Scientist: The target is the HigA family addiction module antitoxin from Lactiplantibacillus pentosus: MGKEIEYKDIIAFHPGGYIEELIAYLNITQAEFAQHVRLPTETISQIISGEASITLPMATKLADYTGISSQTWLNLQAKYDEKISEIENTSD

The starting antibody Fv, numbered sequentially along its heavy chain (HC) and light chain (LC), is: VH: EVQLVQSGAEVKKPGESLKISCKGSGYTYKLYFDGWVRQMPGKGLEWMGIITIDIGNTRYSPSFQGQVTISADKSITTAYLQWSSLKASDTAMYYCARINPFAPEEFLHWGQGTLVTVSS VL: DIVMTQTPLSSPVTLGQPASISCRSSQSVKELLGITLLYWLQQRPGQPPRLLIYEVSNRDSGVPDRFSGSGAGTDFTLKISRVEAEDVGVYYCMQASGLQFTFGGGTKVEIK

Predicted starting complex, target first:
């Protein structure tokens, strides 16, 4: 599933998009970012692709490096999950 | 609290070199974006460039590319703005600023400014 | 290169009356996950700039609610509902794109 999902007027933004934009600004690789954050490269890749949800342990490590609070990461994930649920309820 | 403290005012002659500093404190994380802004007497704000302290990457405004050098020492959370040969037209107030457009809770913080006067 | 154009250049205002400052960009201001990276700064006389409004419409901590921001795309507005003496200064819009920032030319607000 991609980073952004749109159905009718509903848009779901996966928080992996924040990570992807930040990596682009830093001009580094996903592997380099994963090393800075101290998460496996595969984990970062899965978050960016929208295949993995950000959990509290992941959010804590992201916060320790980026300064974006763990609660902010979790709120973004929760908002994505809410919009996905809304889209699923509407698509029938 | 995040604080940015800049080095003191400078009075220089044309042709001299100069390196001014911006020391940050109060950060609880590793990723810092420190930028430099010029304000010529009576004029508006001009973006000069930015450095990512932890990584050392720089990006310059086209108007300032090749005119100044931005650098950092991450061990003391300090960014620098440097001229190899000052001109009278470099007379201005120089601000450092921290900007993080990715952090809703992280905002623009400003140093107090460093006045640079270049005159014969 | 994105150009930010502010109007008016000067806004003399009677105390207690509103002020409105326009910022127009030469191309759409960058969005990040639906968030427009457009900011308003205040520079009081003799002071460094300070952040007033982030991401179009959010007031920074400690900014009075008489300040409000709005807009989308290329057209943005800062409003002061009731100008007070402490609001004297120069106001700048600023956009972000790839850690390259562009300021508007500034609007001087003063009491007449």
């Amino acid at each position: 599933m991609g980073k952004e999902i749109e159905y009718k007027d509903i848009i779901a933004f996966h928080p992996g998009g924040y990570i992807e934009e930040l990596i682009a600004y830093l001009n580094i690789t996903q592997a380099e970012f994963a090393q800075h954050v101290r998460l496996p490269t595969e984990t970062i890749s899965q978050i960016i692709s929208g295949e993995a949800s950000i959990t509290l342990p992941m959010a804590t490590k992201l916060a320790d490096y980026t300064g974006i609070s763990s609660q902010t990461w979790l709120n973004l994930q929760a908002k994505y999950d809410e919009k996905i649920s809304e889209i699923e309820n509407t698509s029938d | 609290e995040v604080q940015l403290v800049q080095s003191g005012a400078e009075v220089k002659k044309p042709g001299e070199s100069l390196k001014i500093s911006c020391k940050g404190s109060g950060y609880t994380y590793k990723l810092y974006f420190d930028g430099w802004v010029r304000q010529m007497p009576g004029k508006g704000l001009e973006w000069m460039g930015i450095i990512t302290i932890d990584i050392g990457n720089t990006r310059y405004s086209p108007s300032f590319q090749g005119q100044v050098t931005i650098s950092a020492d991450k061990s003391i959370t300090t960014a620098y703005l440097q001229w190899s040969s000052l001109k009278a037209s470099d007379t201005a107030m120089y601000y450092c600023a921290r900007i993080n457009p990715f952090a809703p809770e992280e905002f623009l913080h400003w140093g107090q400014g460093t006045l640079v006067t270049v005159s014969s | 290169d994105i150009v930010m154009t502010q109007t008016p250049l000067s806004s003399p205002v009677t105390l207690g009356q509103p002020a409105s400052i326009s910022c127009r960009s030469s191309q759409s201001v960058k969005e990040l996950l639906g968030i427009t990276l457009l900011y308003w700064l205040q520079q009081r006389p003799g002071q460094p700039p300070r952040l007033l409004i982030y991401e179009v419409s959010n007031r920074d901590s400690g900014v009075p609610d008489r300040f409000s921001g709005s807009g989308a795309g290329t057209d943005f507005t800062l409003k002061i509902s009731r100008v007070e003496a402490e609001d004297v200064g120069v106001y700048y819009c600023m956009q972000a794109s790839g850690l390259q920032f562009t300021f508007g030319g500034g609007t001087k607000v003063e009491i007449k």

Colleague: All structures and binding outcomes here are a model's predictions, not measurements.

Scientist: What does LC K30A do, in CDR-L1?

Colleague: It is predicted to leave binding about the same. LC Lys30 forms a salt bridge with target Glu21, while alanine makes no lasting contact. The backbone of LC Leu33 gains a hydrogen bond to that glutamate, which may compensate. The starting design stays.

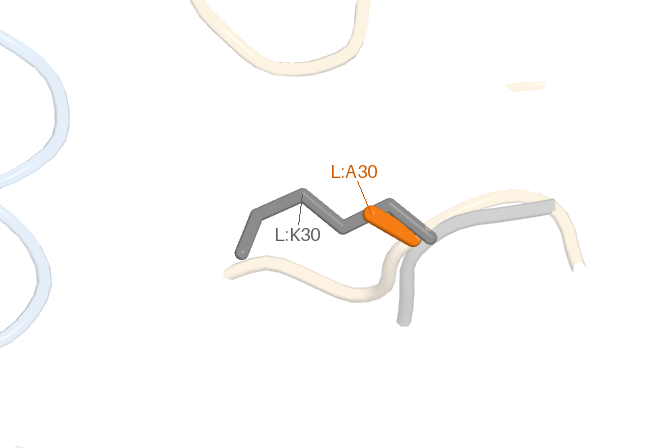
LC K30A, with the old binder laid onto the new pose, the old side chain gray and the new one orange; target residues, otherwise blue, are too distant to appear. Throughout, dashed lines are the polar contacts of just the one model drawn; only those that persist from model to model count as bonds in the text.

Scientist: And HC T52I, in CDR-H2?

Colleague: Little change is expected, so threonine stays. HC Thr52 rests against target Leu26, whereas isoleucine only grazes it, and HC Ile55 and HC Asn57 lose their contacts with that leucine. New LC contacts with target Glu21 and Tyr25 may offset this.

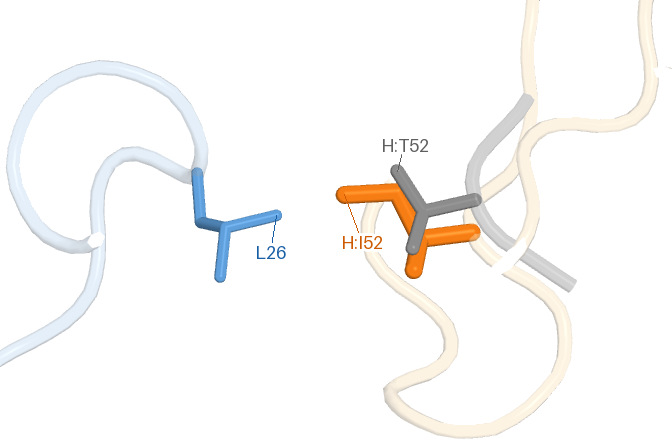
HC T52I beside target Leu26.

Scientist: What about histidine in CDR-L1, with LC K30H?

Colleague: Predicted binding holds steady, and lysine stays. Histidine gives up the salt bridge and hardly reaches target Glu21. Since alanine is tolerated too, that charge pair seems dispensable.

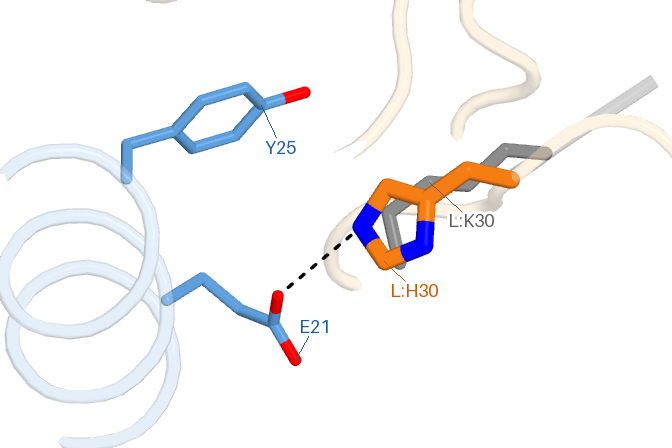
LC K30H with target Glu21 and Tyr25.

Scientist: How does HC I53P fare, in CDR-H2?

Colleague: It is predicted to improve binding, and this mutant becomes the best design so far. Neither residue has a stable target contact. Elsewhere, LC Leu32 and the LC Ala96 backbone engage target Tyr25, and the LC Leu33 backbone bonds to target Glu21, while some HC contacts with target Leu22, Leu26 and Tyr65 drop away. Proline restricts the backbone and may favor a useful loop shape, but that is an inference.

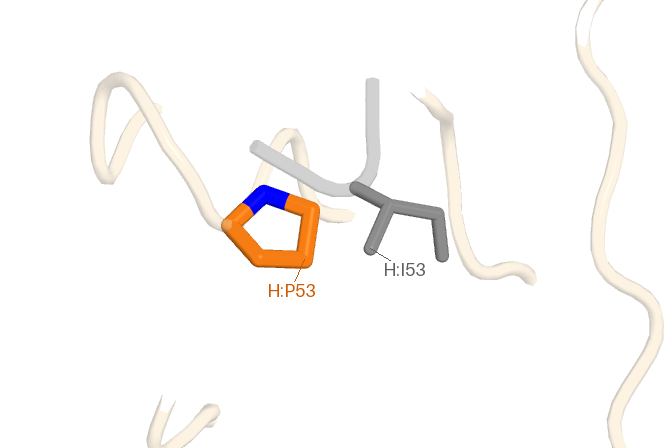
HC I53P, with no target residue near enough to draw.

Scientist: With HC Pro53 carried forward, what does LC L32V do in CDR-L1?

Colleague: It is expected neither to help nor to hurt, so leucine stays. LC Leu32 lies against target Glu21 and Tyr25, and the shorter valine keeps only the tyrosine. A smaller hydrophobic side chain appears sufficient here.

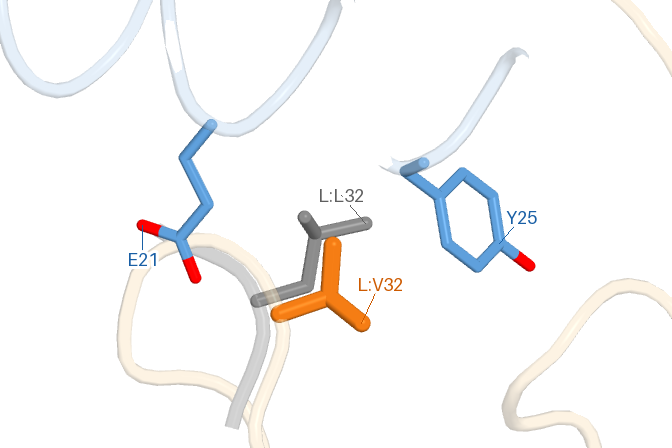
LC L32V alongside target Glu21 and Tyr25.

Scientist: And HC N100Y, in CDR-H3?

Colleague: This mutation is predicted to impair binding and is set aside. HC Asn100 hydrogen-bonds to the backbone of target Thr66. Tyrosine finds no steady partner, and HC Tyr29 also loses its packing on that threonine. The long ring probably cannot place a donor where the compact amide does.

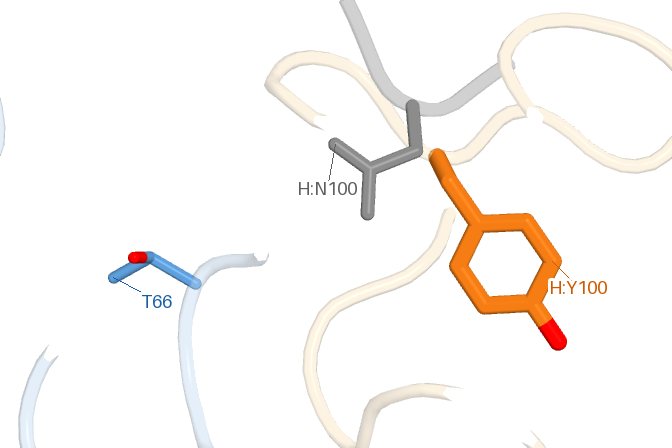
HC N100Y near target Thr66.

Scientist: What happens with HC F33Y, in CDR-H1?

Colleague: It is expected to hurt badly, so phenylalanine stays. HC Phe33 sits against target Tyr25 and Leu26. The added hydroxyl might be costly to bury there, but the mutant cannot be placed reliably on the target, so there are no new contacts to check that idea against.

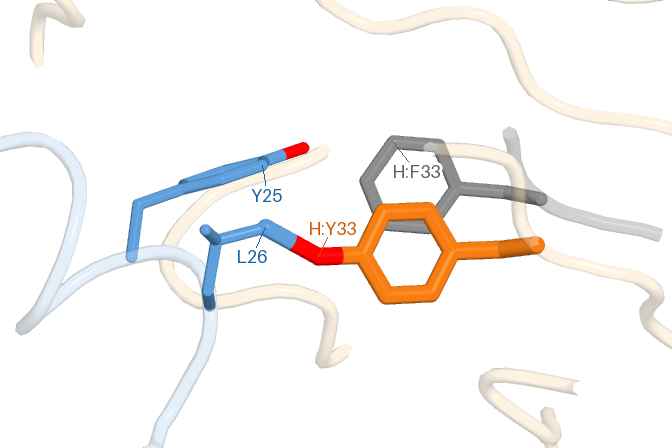
HC F33Y with target Tyr25 and Leu26.

Scientist: How about LC L99I, in CDR-L3?

Colleague: Binding is predicted to be much the same, and leucine is retained. Both isomers pack against target Tyr25, which suggests that the position of the branch matters little in this setting.

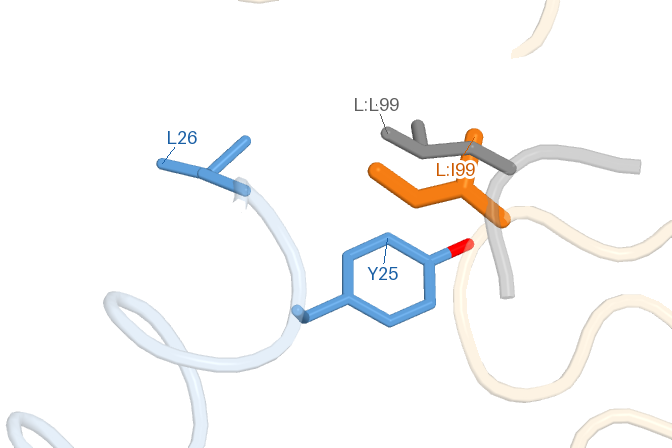
LC L99I next to target Tyr25 and Leu26.

Scientist: What does leucine do in CDR-H1, with HC F33L?

Colleague: It is predicted to impair binding and is not kept. Leucine still meets target Tyr25 but loses target Leu26. HC Pro101 and HC Phe102 move onto that tyrosine as LC Leu99 leaves it. Taken with HC F33Y, this suggests a site that needs the reach of a ring without a polar tip.

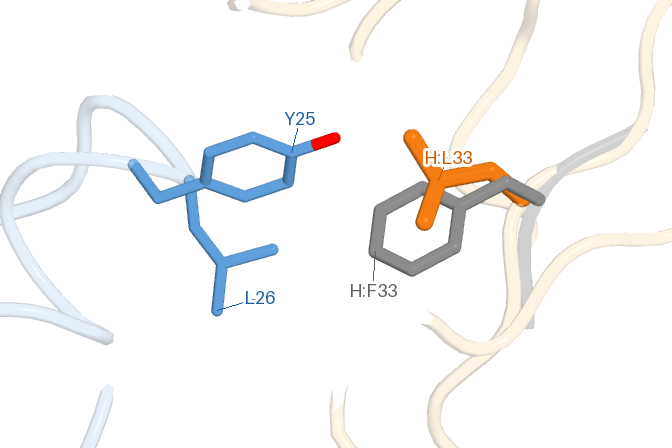
HC F33L beside target Tyr25 and Leu26.

Scientist: And HC I55Y, in CDR-H2?

Colleague: That is expected to hurt, so isoleucine stays. HC Ile55 nestles against target Leu26, Ile28 and His36. Tyrosine trades target Ile28 for packing and a hydrogen bond with target Tyr65, and the pose shifts. Some contacts form elsewhere, but the hydrogen bonds from HC Asn100 to target Thr66 and from LC Leu33 to target Glu21 break. The ring may be too bulky for the original fit.

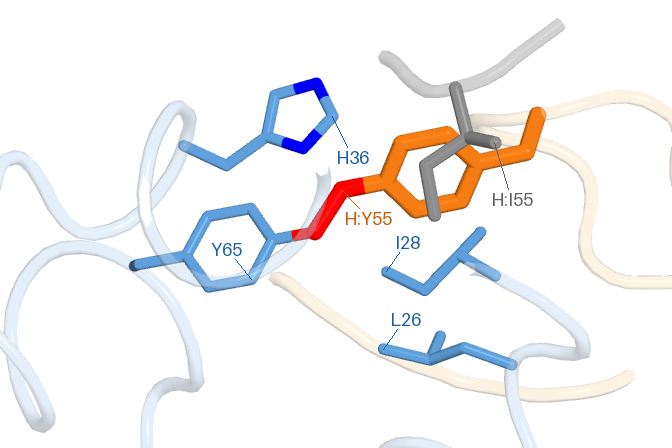
HC I55Y among target Leu26, Ile28, His36 and Tyr65.

Scientist: What about HC N100T + LC G98W, in CDR-H3 and CDR-L3?

Colleague: Together they are predicted to impair binding, and neither is kept. Threonine loses the bond from HC Asn100 to the target Thr66 backbone, and HC Tyr29 comes off that residue too. LC Trp98, like the glycine, only brushes target Tyr25. The losses resemble those of HC N100Y, though the effects of the two mutations cannot be separated.

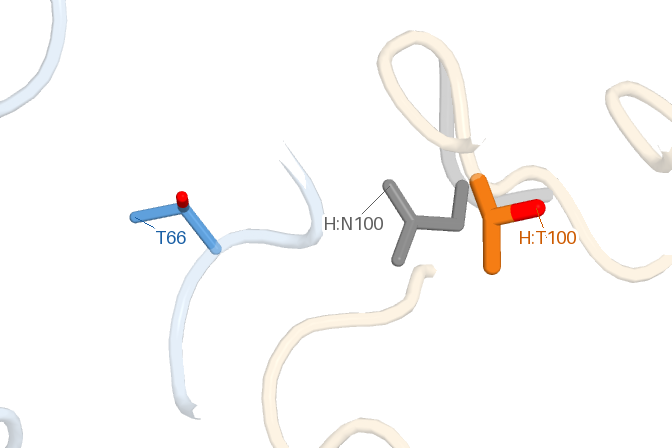
HC N100T near target Thr66.

Scientist: How does HC F107S + LC N58E fare, in CDR-H3 and CDR-L2?

Colleague: The pair is predicted to improve binding greatly, and joins HC I53P in the best design so far. Neither position has a persistent target contact before or after, so the contacts do not explain the gain. An indirect effect on loop shape or charge is possible, and neither mutation can be credited alone.

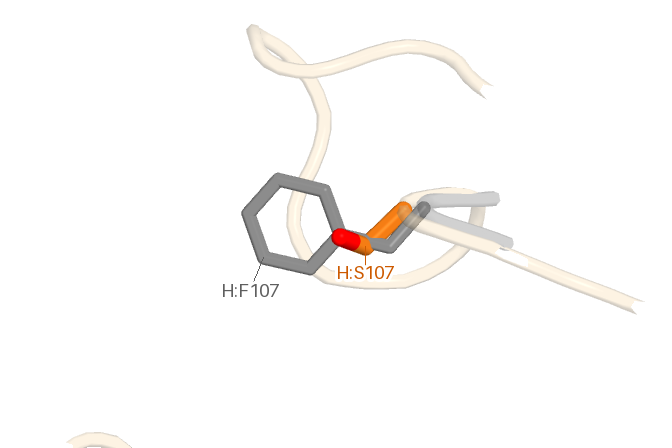
HC F107S, with no target residue close enough to show.

Scientist: On that background, what does HC I55S do in CDR-H2?

Colleague: It is expected to hurt a great deal and is dropped. Where isoleucine covers target Leu26, Ile28 and His36, serine just skims target Ile28, although HC Asp54 gains packing on the histidine. With tyrosine also unfavorable, the site seems to prefer a medium-sized hydrophobic side chain.

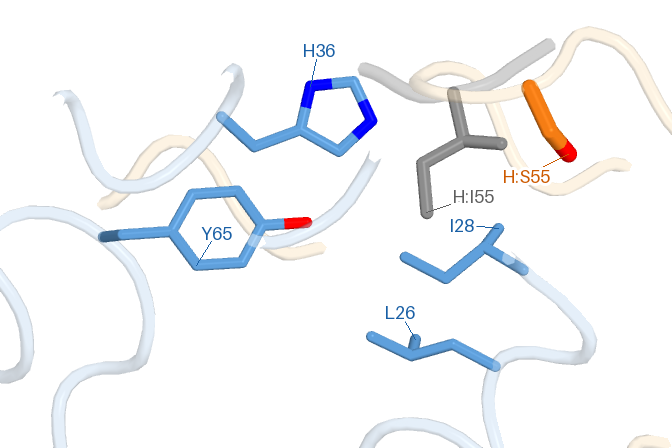
HC I55S with target Leu26, Ile28, His36 and Tyr65.

Scientist: And LC L32Y + LC L99I, in CDR-L1 and CDR-L3?

Colleague: This combination is predicted to impair binding, so both leucines stay. LC Tyr32 keeps the contacts with target Glu21 and Tyr25, but LC Ile99 loses target Tyr25, which HC Pro101 and HC Phe102 now touch. LC L99I alone is neutral on the earlier background, so the larger ring or the pairing may be responsible.

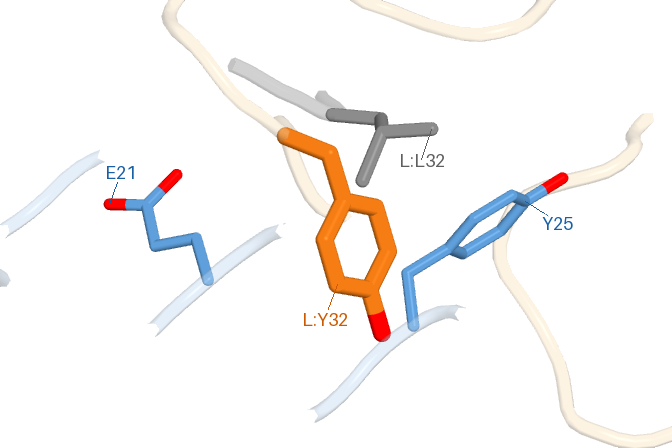
LC L32Y beside target Glu21 and Tyr25.

Scientist: What happens with HC I55Y + LC L33Y, in CDR-H2 and CDR-L1?

Colleague: They are expected to hurt severely, and neither is carried forward. HC Tyr55 gains target Glu32 and a hydrogen bond to target Tyr65 but leaves target Leu26. LC Leu33 lies against target Tyr18, Glu21 and Leu22, with its backbone bonded to the glutamate. Its replacement gives up target Glu21 and Leu22, bonds to the target Tyr18 backbone and reaches target Ile68. HC I55Y is already unfavorable alone, and the share due to LC L33Y is uncertain.

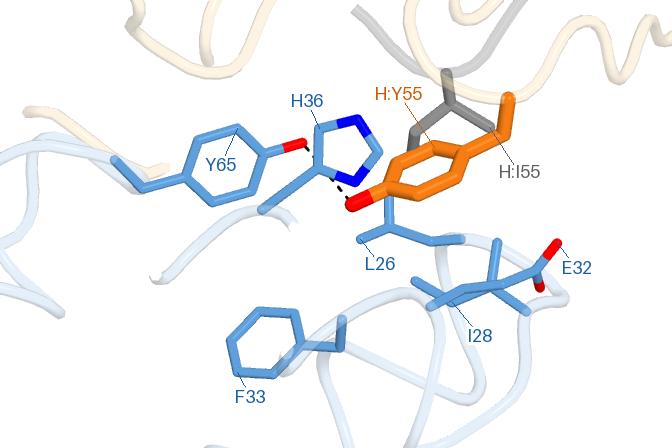
HC I55Y among target Leu26, Ile28, Glu32, Phe33, His36 and Tyr65.

Scientist: How about HC D54W, in CDR-H2?

Colleague: It is predicted to impair binding sharply, so aspartate stays. HC Asp54 hydrogen-bonds to target His36 and Tyr65 and packs against the latter, while tryptophan makes only glancing contact with either. A small carboxylate can accept bonds from both side chains, a role the bulky indole presumably cannot fill.

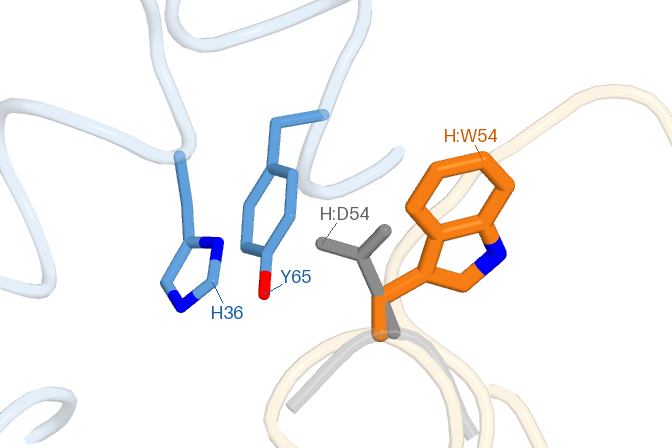
HC D54W with target His36 and Tyr65.

Scientist: Which design is best overall?

Colleague: The mutant carrying HC I53P + HC F107S + LC N58E. It is predicted to bind far better than the start, with a confidently modelled interface: VH: EVQLVQSGAEVKKPGESLKISCKGSGYTYKLYFDGWVRQMPGKGLEWMGIITPDIGNTRYSPSFQGQVTISADKSITTAYLQWSSLKASDTAMYYCARINPFAPEESLHWGQGTLVTVSS VL: DIVMTQTPLSSPVTLGQPASISCRSSQSVKELLGITLLYWLQQRPGQPPRLLIYEVSERDSGVPDRFSGSGAGTDFTLKISRVEAEDVGVYYCMQASGLQFTFGGGTKVEIK

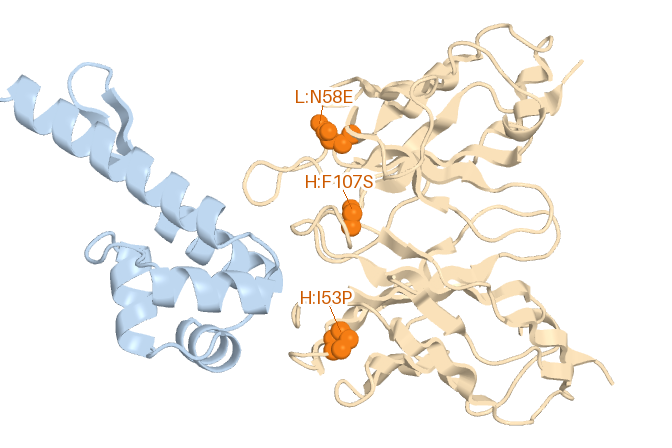
The whole final complex, with the target pale blue, the binder pale orange and the side chains that differ from the start as orange spheres.

Scientist: So what does this target want from a binder?

Colleague: The predictions favor closely fitted hydrophobic side chains on a largely helical surface. That means phenylalanine at HC 33 against target Tyr25 and Leu26, and isoleucine at HC 55 against target Leu26, Ile28 and His36. HC Phe102 and LC Leu32, Leu33 and Leu99 extend the cover over target Tyr18, Glu21, Leu22 and Tyr25, while HC Tyr29, Lys30 and Leu31 lie along target Asp64 to Gly67.

They also favor short polar side chains for the hydrogen bonds: aspartate at HC 54 for target His36 and Tyr65, and asparagine at HC 100 for the target Thr66 backbone. Away from direct contact, they prefer HC Pro53 and the pairing of HC Ser107 with LC Glu58. LC 30 and HC 52 show some latitude, as do LC 32 and LC 99 for single aliphatic swaps. The changes to avoid, by these predictions, are large aromatics at HC 54, 55 or 100, a small polar residue at HC 55, and either adding a hydroxyl to the HC Phe33 ring or replacing it with leucine.